# Mutating a minibinder against an IclR-type helix-turn-helix protein

The target is an HTH iclR-type domain-containing protein from Lachnospiraceae.

Target sequence: MELNRTDYIILKLLKKKKCTSFFEGMTLQEIMDVTQTTRPTTYRKMMNMKEMGYVEKGCKSIQADTFYLLDKGINFIERKGEVEHD

Starting binder sequence: NNVNEEFEITAFRRDPETGELVPVTVRVKREGDVLTFDIEGRILKVRPPRPSKRFVRNVTGFLAGQIHEARSIEEAIEKAAETYRKHGFRVLEV

The two are predicted to dock like this:
């Protein structure tokens, strides 16, 4: 139920790349290129964060799922960033 | 001609009678905030609500997925346009 460091990296990446709407998500491969985690592990993380309400599935790009950040995820990262920078 | 971005992709349409995958060339052009898709001579022109460089690839990939699943190119365009409208695109030409 808690987010680990890799999960925070993914959420920060999605926010930095402004992946915040249905057509502006990142593919699993794009996320993996940054996290260097395996495809099954990364998929489990995305589905867990989706269940927790931080992300949602965007459009399918050809056959690839994309993922984008929901308001809960944006607010979470904004609050976390304020604490870490102070 | 103020073309910001122009490329093509190969989509694959499933032939409903044979089940074979048939290649379909999709030419994509972005001119400012307008995207034009040319699918074997059929034009789909849209204006996204907030164009960004990331979404051009995703929007194109979505159309390619519709071409794969549809019974015809016309059906793919109709279904894609419906989804684009739901997400705030203005459909300028079909």
């Amino acid at each position: 139920m808690e987010l680990n460091r890799t999960d925070y990296i993914i959420l920060k990446l999605l926010k930095k790349k402004k992946c915040t709407s249905f057509f502006e998500g990142m593919t699993l491969q794009e996320i993996m290129d940054v996290t260097q985690t395996t495809r099954p592990t990364t998929y489990r993380k995305m589905m867990n964060m989706k269940e927790m309400g931080y992300v949602e599935k965007g459009c399918k790009s050809i056959q690839a799922d994309t993922f984008y950040l929901l308001d809960k995820g944006i607010n979470f990262i904004e609050r976390k960033g304020e604490v870490e920078h102070d | 001609n103020n073309v910001n971005e122009e490329f093509e992709i190969t989509a694959f349409r499933r032939d409903p009678e044979t089940g074979e995958l048939v290649p379909v060339t999709v030419r994509v052009k972005r001119e400012g905030d307008v995207l034009t898709f040319d699918i074997e001579g059929r034009i789909l022109k849209v204006r996204p609500p907030r164009p960004s460089k990331r979404f051009v690839r995703n929007v194109t990939g979505f159309l390619a997925g519709q071409i794969h699943e549809a019974r015809s190119i016309e059906e793919a365009i109709e279904k894609a346009a419906e989804t684009y409208r739901k997400h705030g695109f203005r459909v300028l030409e079909v």

All structures and binding outcomes here are computed predictions, not measurements.

## 1. G61Y, G65L, T83L

Q: Is the G61Y, G65L, T83L variant predicted to be the better binder?

A: No, it is predicted to be far worse. Binder G61, in helix 1, originally forms a backbone hydrogen bond with target I62, which G65 also grazes. In helix 2, T83 skims target F22 and F23. Bulkier residues may crowd these spots, but the variant cannot be placed reliably.

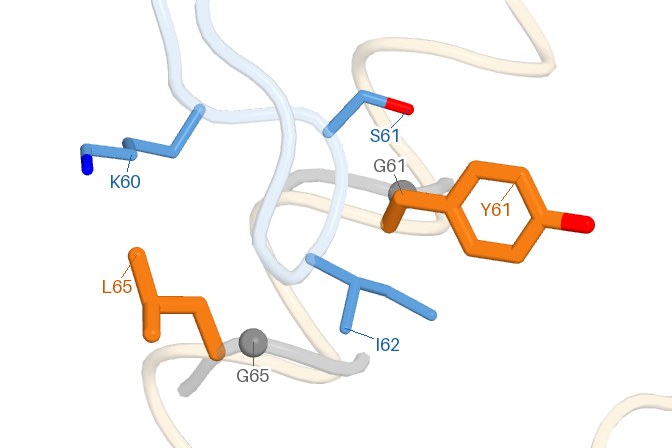
G61Y and G65L near target K60, S61 and I62, with old side chains gray, new ones orange and target residues blue. These views use one predicted model apiece and draw its polar contacts as dashes; the text follows the consensus of the predictions, so the two can differ.

## 2. R54E, N58K, E93K

Q: How do R54E, N58K and E93K affect recognition of the target?

A: Predicted recognition suffers greatly, and no dependable complex emerges. In the parent sequence, helix 1 residue R54 forms a salt bridge with target E30, while N58 hydrogen-bonds to the target backbone at F23 and G25. Glutamate plausibly repels E30, and lysine cannot copy asparagine's bonding. Binder E93, on a strand, had no lasting contact.

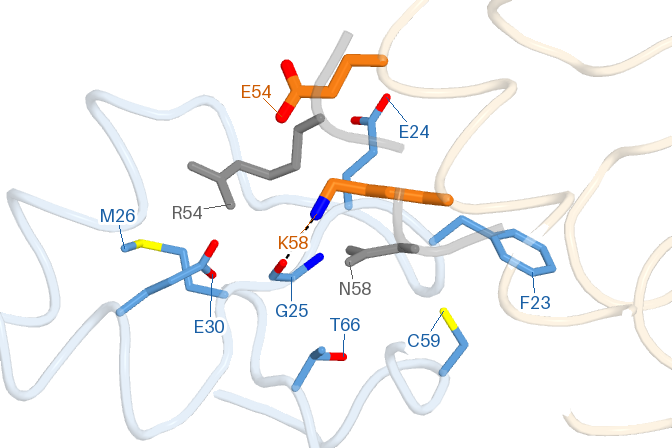
N58K and R54E near target F23, G25 and E30.

## 3. R54K, F62W, T83W

Q: Do R54K, F62W and T83W improve binding?

A: No, modelled binding is much worse. Binder K54 loses the salt bridge to target E30. Both tryptophans touch target F23, and W62 adds a backbone bond to target K60, but binder H87 loses its contact with F23, perhaps displaced by the larger rings.

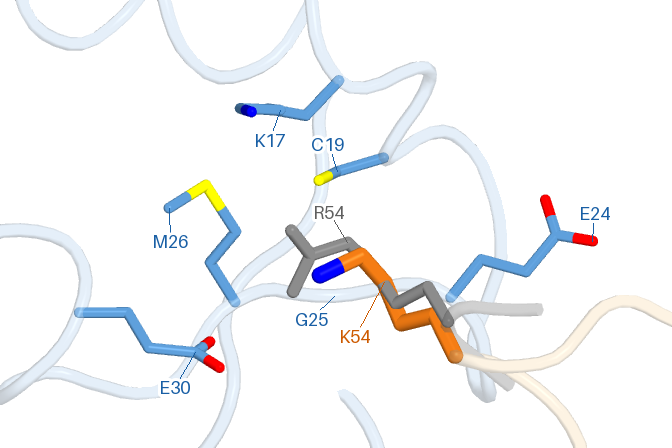
R54K near target C19, E24 and E30.

## 4. F89L

Q: If you tried F89L in the binder, what would you anticipate?

A: A large predicted improvement, and this becomes the parent sequence. The loop residue rests against target F23 before and after, so the contacts do not explain the gain. Leucine may simply fit better among the surrounding aromatic rings.

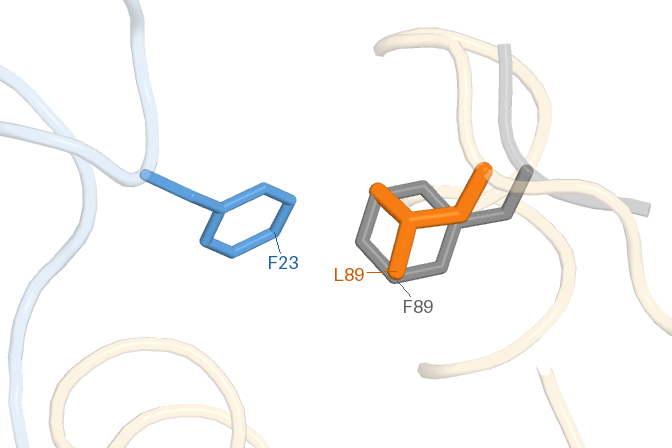
F89L beside target F23.

## 5. R57E, G61E, H87Y

Q: Is the R57E, G61E, H87Y variant predicted to bind better?

A: No, it is predicted to bind worse. In helix 1, R57E removes a salt bridge to target E30, and G61E loses the backbone bond to target I62. In helix 2, Y87 keeps histidine's contacts with target F22 and F23, making the lost polar bonds the likelier cause.

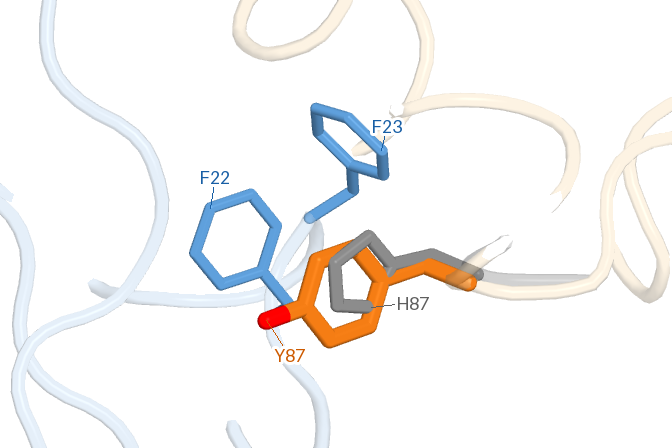
H87Y beside target F22 and F23.

## 6. N58Y, F62H, T83F

Q: Could you help me understand how N58Y, F62H and T83F affect recognition?

A: Recognition is predicted to suffer badly, with no trustworthy placement on the target. Binder N58 and F62 normally lie against target F23 and C59. Tyrosine probably cannot reproduce N58's bonds to the target backbone, histidine is more polar than phenylalanine, and F83 adds bulk nearby.

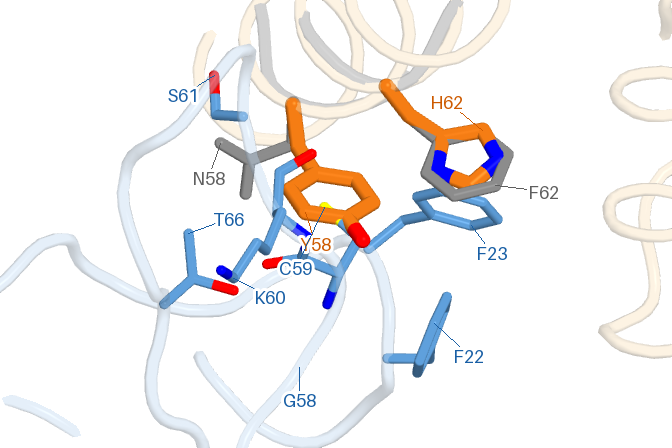
N58Y and F62H, laid onto the parent's pose, near target F23 and C59.

## 7. G61L, F62Q, A64V

Q: Do G61L, F62Q and A64V strengthen binding?

A: No, these helix 1 mutations sharply weaken predicted binding. L61 bonds to target S61 in place of I62, and V64 only brushes S61. Binder Q62 still meets target F23 but loses C59, suggesting that a polar amide covers this hydrophobic patch poorly.

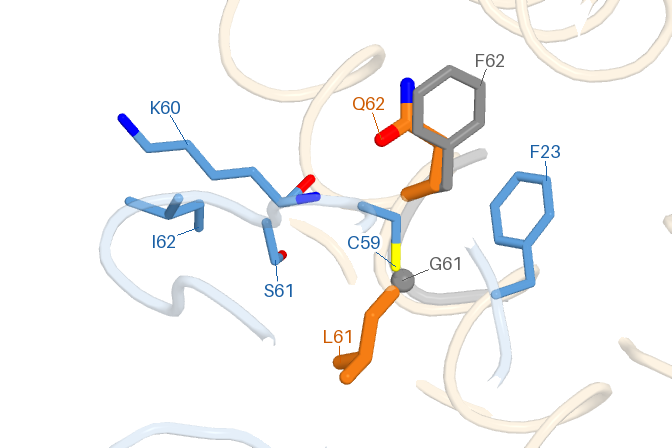
F62Q and G61L near target F23, C59, S61 and I62.

## 8. R54H, F55L, N58R

Q: What would you expect from R54H, F55L and N58R?

A: A decline in computed binding. The salt bridge to target E30 passes from binder position 54 to R58, while H54 bonds to the target backbone and binder H68 gains contact with target Q63. However, target F23 loses both its contact with position 55 and its backbone bond to position 58, which may outweigh those gains.

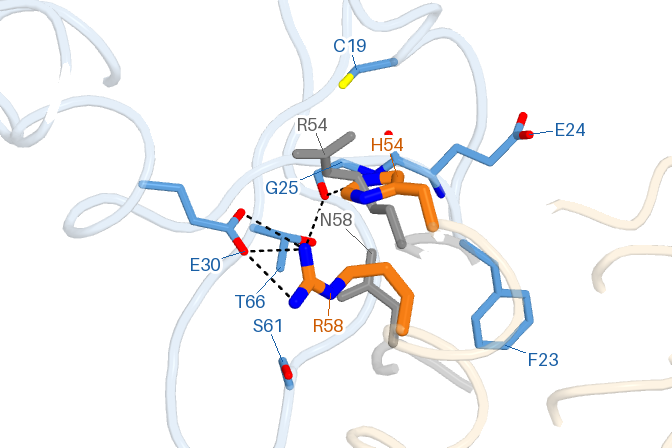
N58R and R54H near target F23, E24, G25 and E30.

## 9. R54D, F62M, T83V

Q: Is the R54D, F62M, T83V variant predicted to beat its parent?

A: No, it is predicted to be far worse. Short, acidic D54 gives up the salt bridge to target E30 and the packing against C19 and E24, a likely cost. Binder M62 retains contact with target F23 and C59, and V83 settles against target F22.

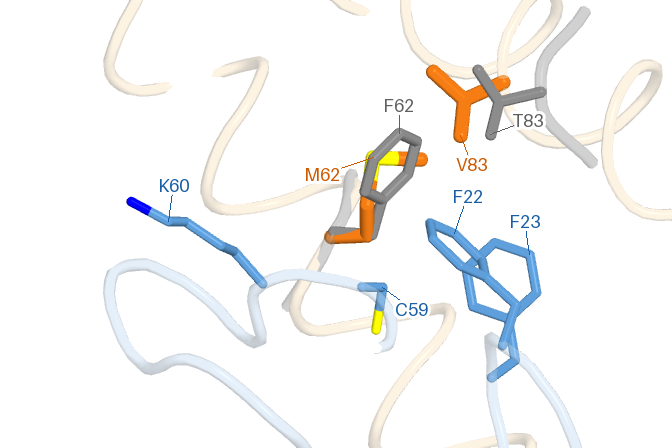
F62M and T83V near target F22, F23 and C59.

## 10. K53E, F55M, R57K

Q: What do K53E, F55M and R57K do to recognition?

A: Predicted recognition improves, and all three helix 1 mutations join the parent sequence. M55 keeps contact with target F23 and E24, K57 preserves the bridge to target E30, and position 53 stays out of the interface. Binder R54 gains a hydrogen bond to the backbone of target G25, which may help, though no single mutation can be credited.

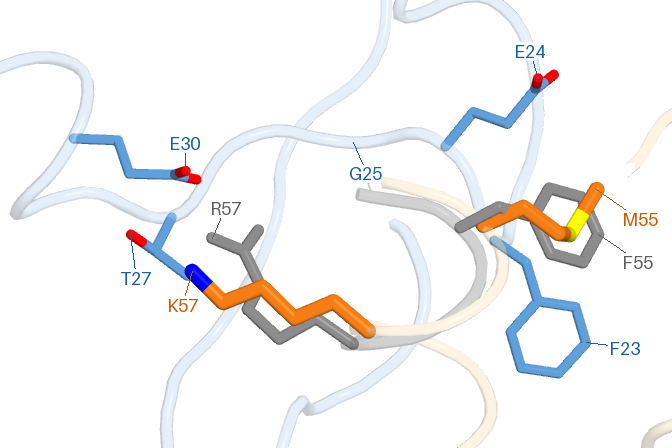
F55M and R57K near target F23, E24 and E30.

## 11. R50T

Q: Does R50T improve binding to the target?

A: No, it is predicted to be roughly neutral, so R50 stays. This binder loop arginine forms a salt bridge with target E24, which threonine hardly reaches. The bridge apparently contributes little.

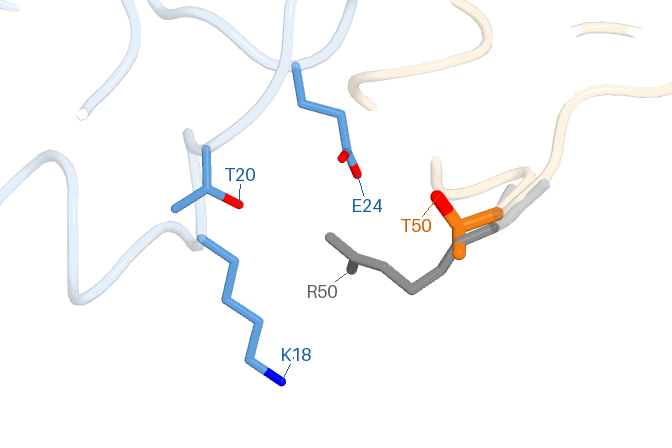
R50T near target K18, T20 and E24.

## 12. R54K, F62Y, I77A

Q: If you tried R54K, F62Y and I77A, what would follow?

A: A predicted decline. Binder K54 keeps the bridge to target E30 this time, but loses target C19 and the G25 backbone bond. Arginine's broad tip may serve more partners at once. Binder Y62 keeps phenylalanine's contacts, while I77A, away from the interface, could loosen helix 2's packing.

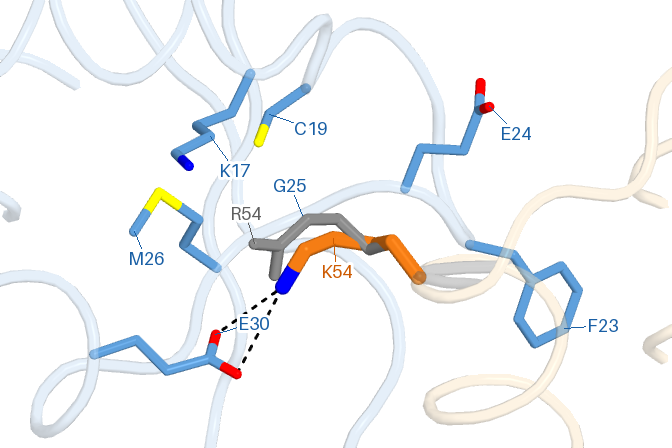
R54K near target C19, G25 and E30.

## 13. N58Y, F62W, H87L

Q: Is the N58Y, F62W, H87L variant predicted to be the stronger binder?

A: No, it is predicted to be much weaker, and its position on the target is uncertain. All three original residues touch target F23. Replacing them together probably distorts the pocket around that ring and sacrifices binder N58's hydrogen bonds.

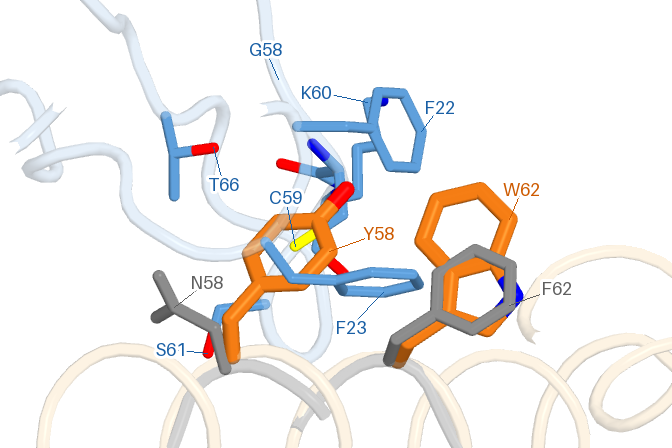
N58Y and F62W, laid onto the parent's pose, near target F22, F23 and C59.

## 14. R50K

Q: How does R50K change recognition?

A: Modelled recognition looks essentially the same, and the parent sequence stands. Lysine keeps the positive charge yet loses the salt bridge to target E24, again suggesting that this pairing is dispensable.

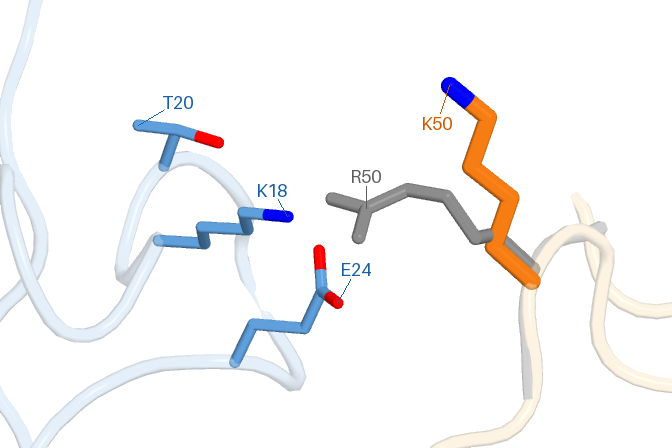
R50K near target K18, T20 and E24.

## 15. P48L, G61N, H68A

Q: Do P48L, G61N and H68A improve binding?

A: Yes, predicted binding improves, and all three are carried forward. Binder N61 keeps the backbone bond to target I62, adds a hydrogen bond to target S61 and nestles against both. That plausibly offsets two losses: binder H68's bond to target Q63 and binder M55's contact with target F23. Loop position 48 stays off the target, though an indirect contribution is possible.

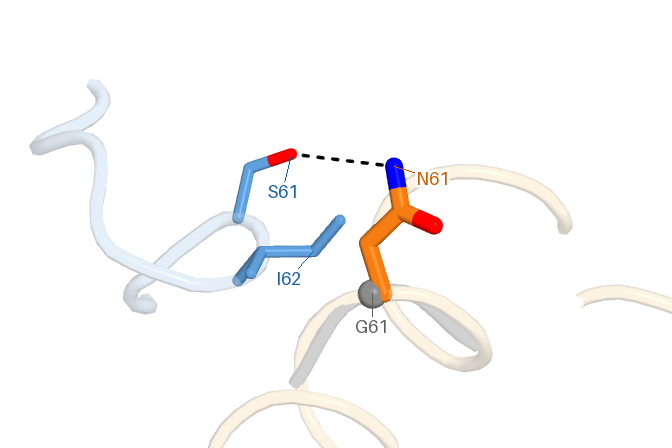
G61N beside target S61 and I62.

## 16. V22I, T60I, A68L

Q: What outcome would you anticipate from V22I, T60I and A68L?

A: Essentially no predicted change, so none is kept. Binder L68 now leans on target Q63, and binder S52 gains a hydrogen bond to target E24, without evident benefit. Binder positions 22, on a strand, and 60, in helix 1, make no lasting target contact either way.

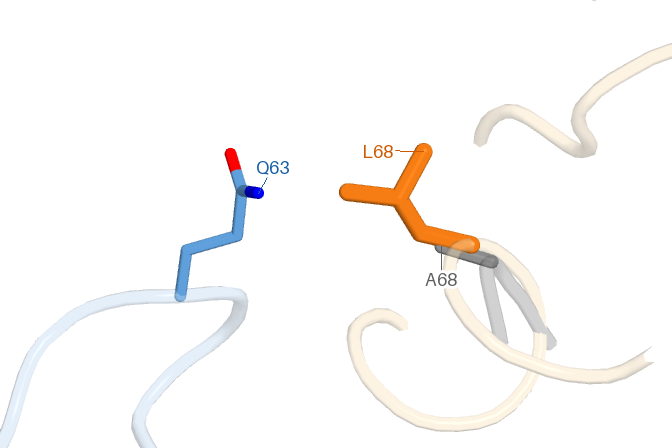
A68L beside target Q63.

## 17. Y84F

Q: Is the Y84F variant predicted to be the better binder?

A: No, it is predicted to be comparable, and Y84 stays. Either ring in this helix 2 position sits against target F23, so the hydroxyl seems unimportant.

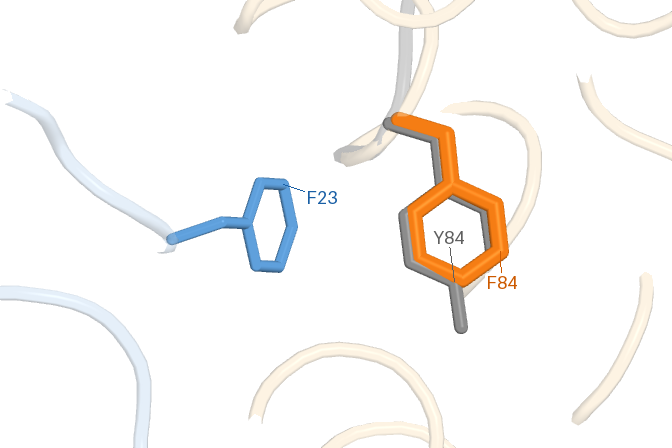
Y84F beside target F23.

## What the predictions favor

The best design carries P48L, K53E, F55M, R57K, G61N, H68A and F89L. It is predicted to bind far better than the start, with a confidently modelled interface.

Final binder sequence: NNVNEEFEITAFRRDPETGELVPVTVRVKREGDVLTFDIEGRILKVRLPRPSERMVKNVTNFLAGQIAEARSIEEAIEKAAETYRKHGLRVLEV

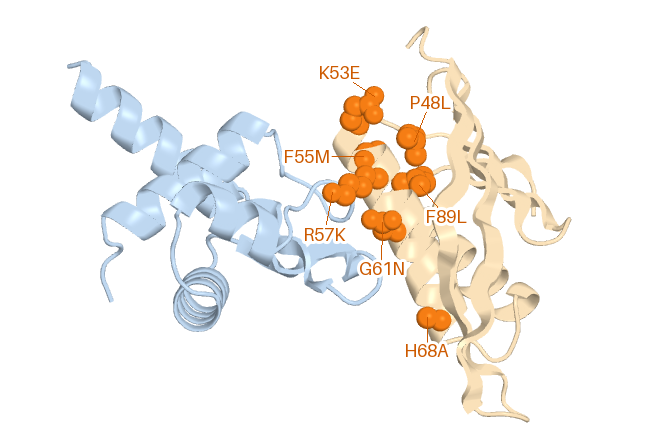
The final complex, with the target pale blue, the binder pale orange and side chains that differ from the start as orange spheres.

The predictions favor a snug, largely hydrophobic pocket around target F23, built from binder N58, V59, F62, Y84, H87 and L89, with T83 and H87 covering target F22. Leucine in place of phenylalanine at binder position 89 is the only gain traced to a single mutation.

Beside that pocket, they favor specific polar groups along helix 1. Binder R54 and a positive residue at 57 pair with target E30, while N58 bonds to the target backbone at F23 and G25. At binder position 61, glycine and asparagine both preserve the backbone bond to target I62, and asparagine also engages target S61. Binder positions 50, 68 and 84 appear more forgiving.

The predictions argue against acidic residues facing target E30, larger side chains than asparagine at binder position 61, and replacing binder R54, N58, F62, T83 or H87. Every variant with such a change fared worse, although each carried several mutations, so the individual costs remain uncertain.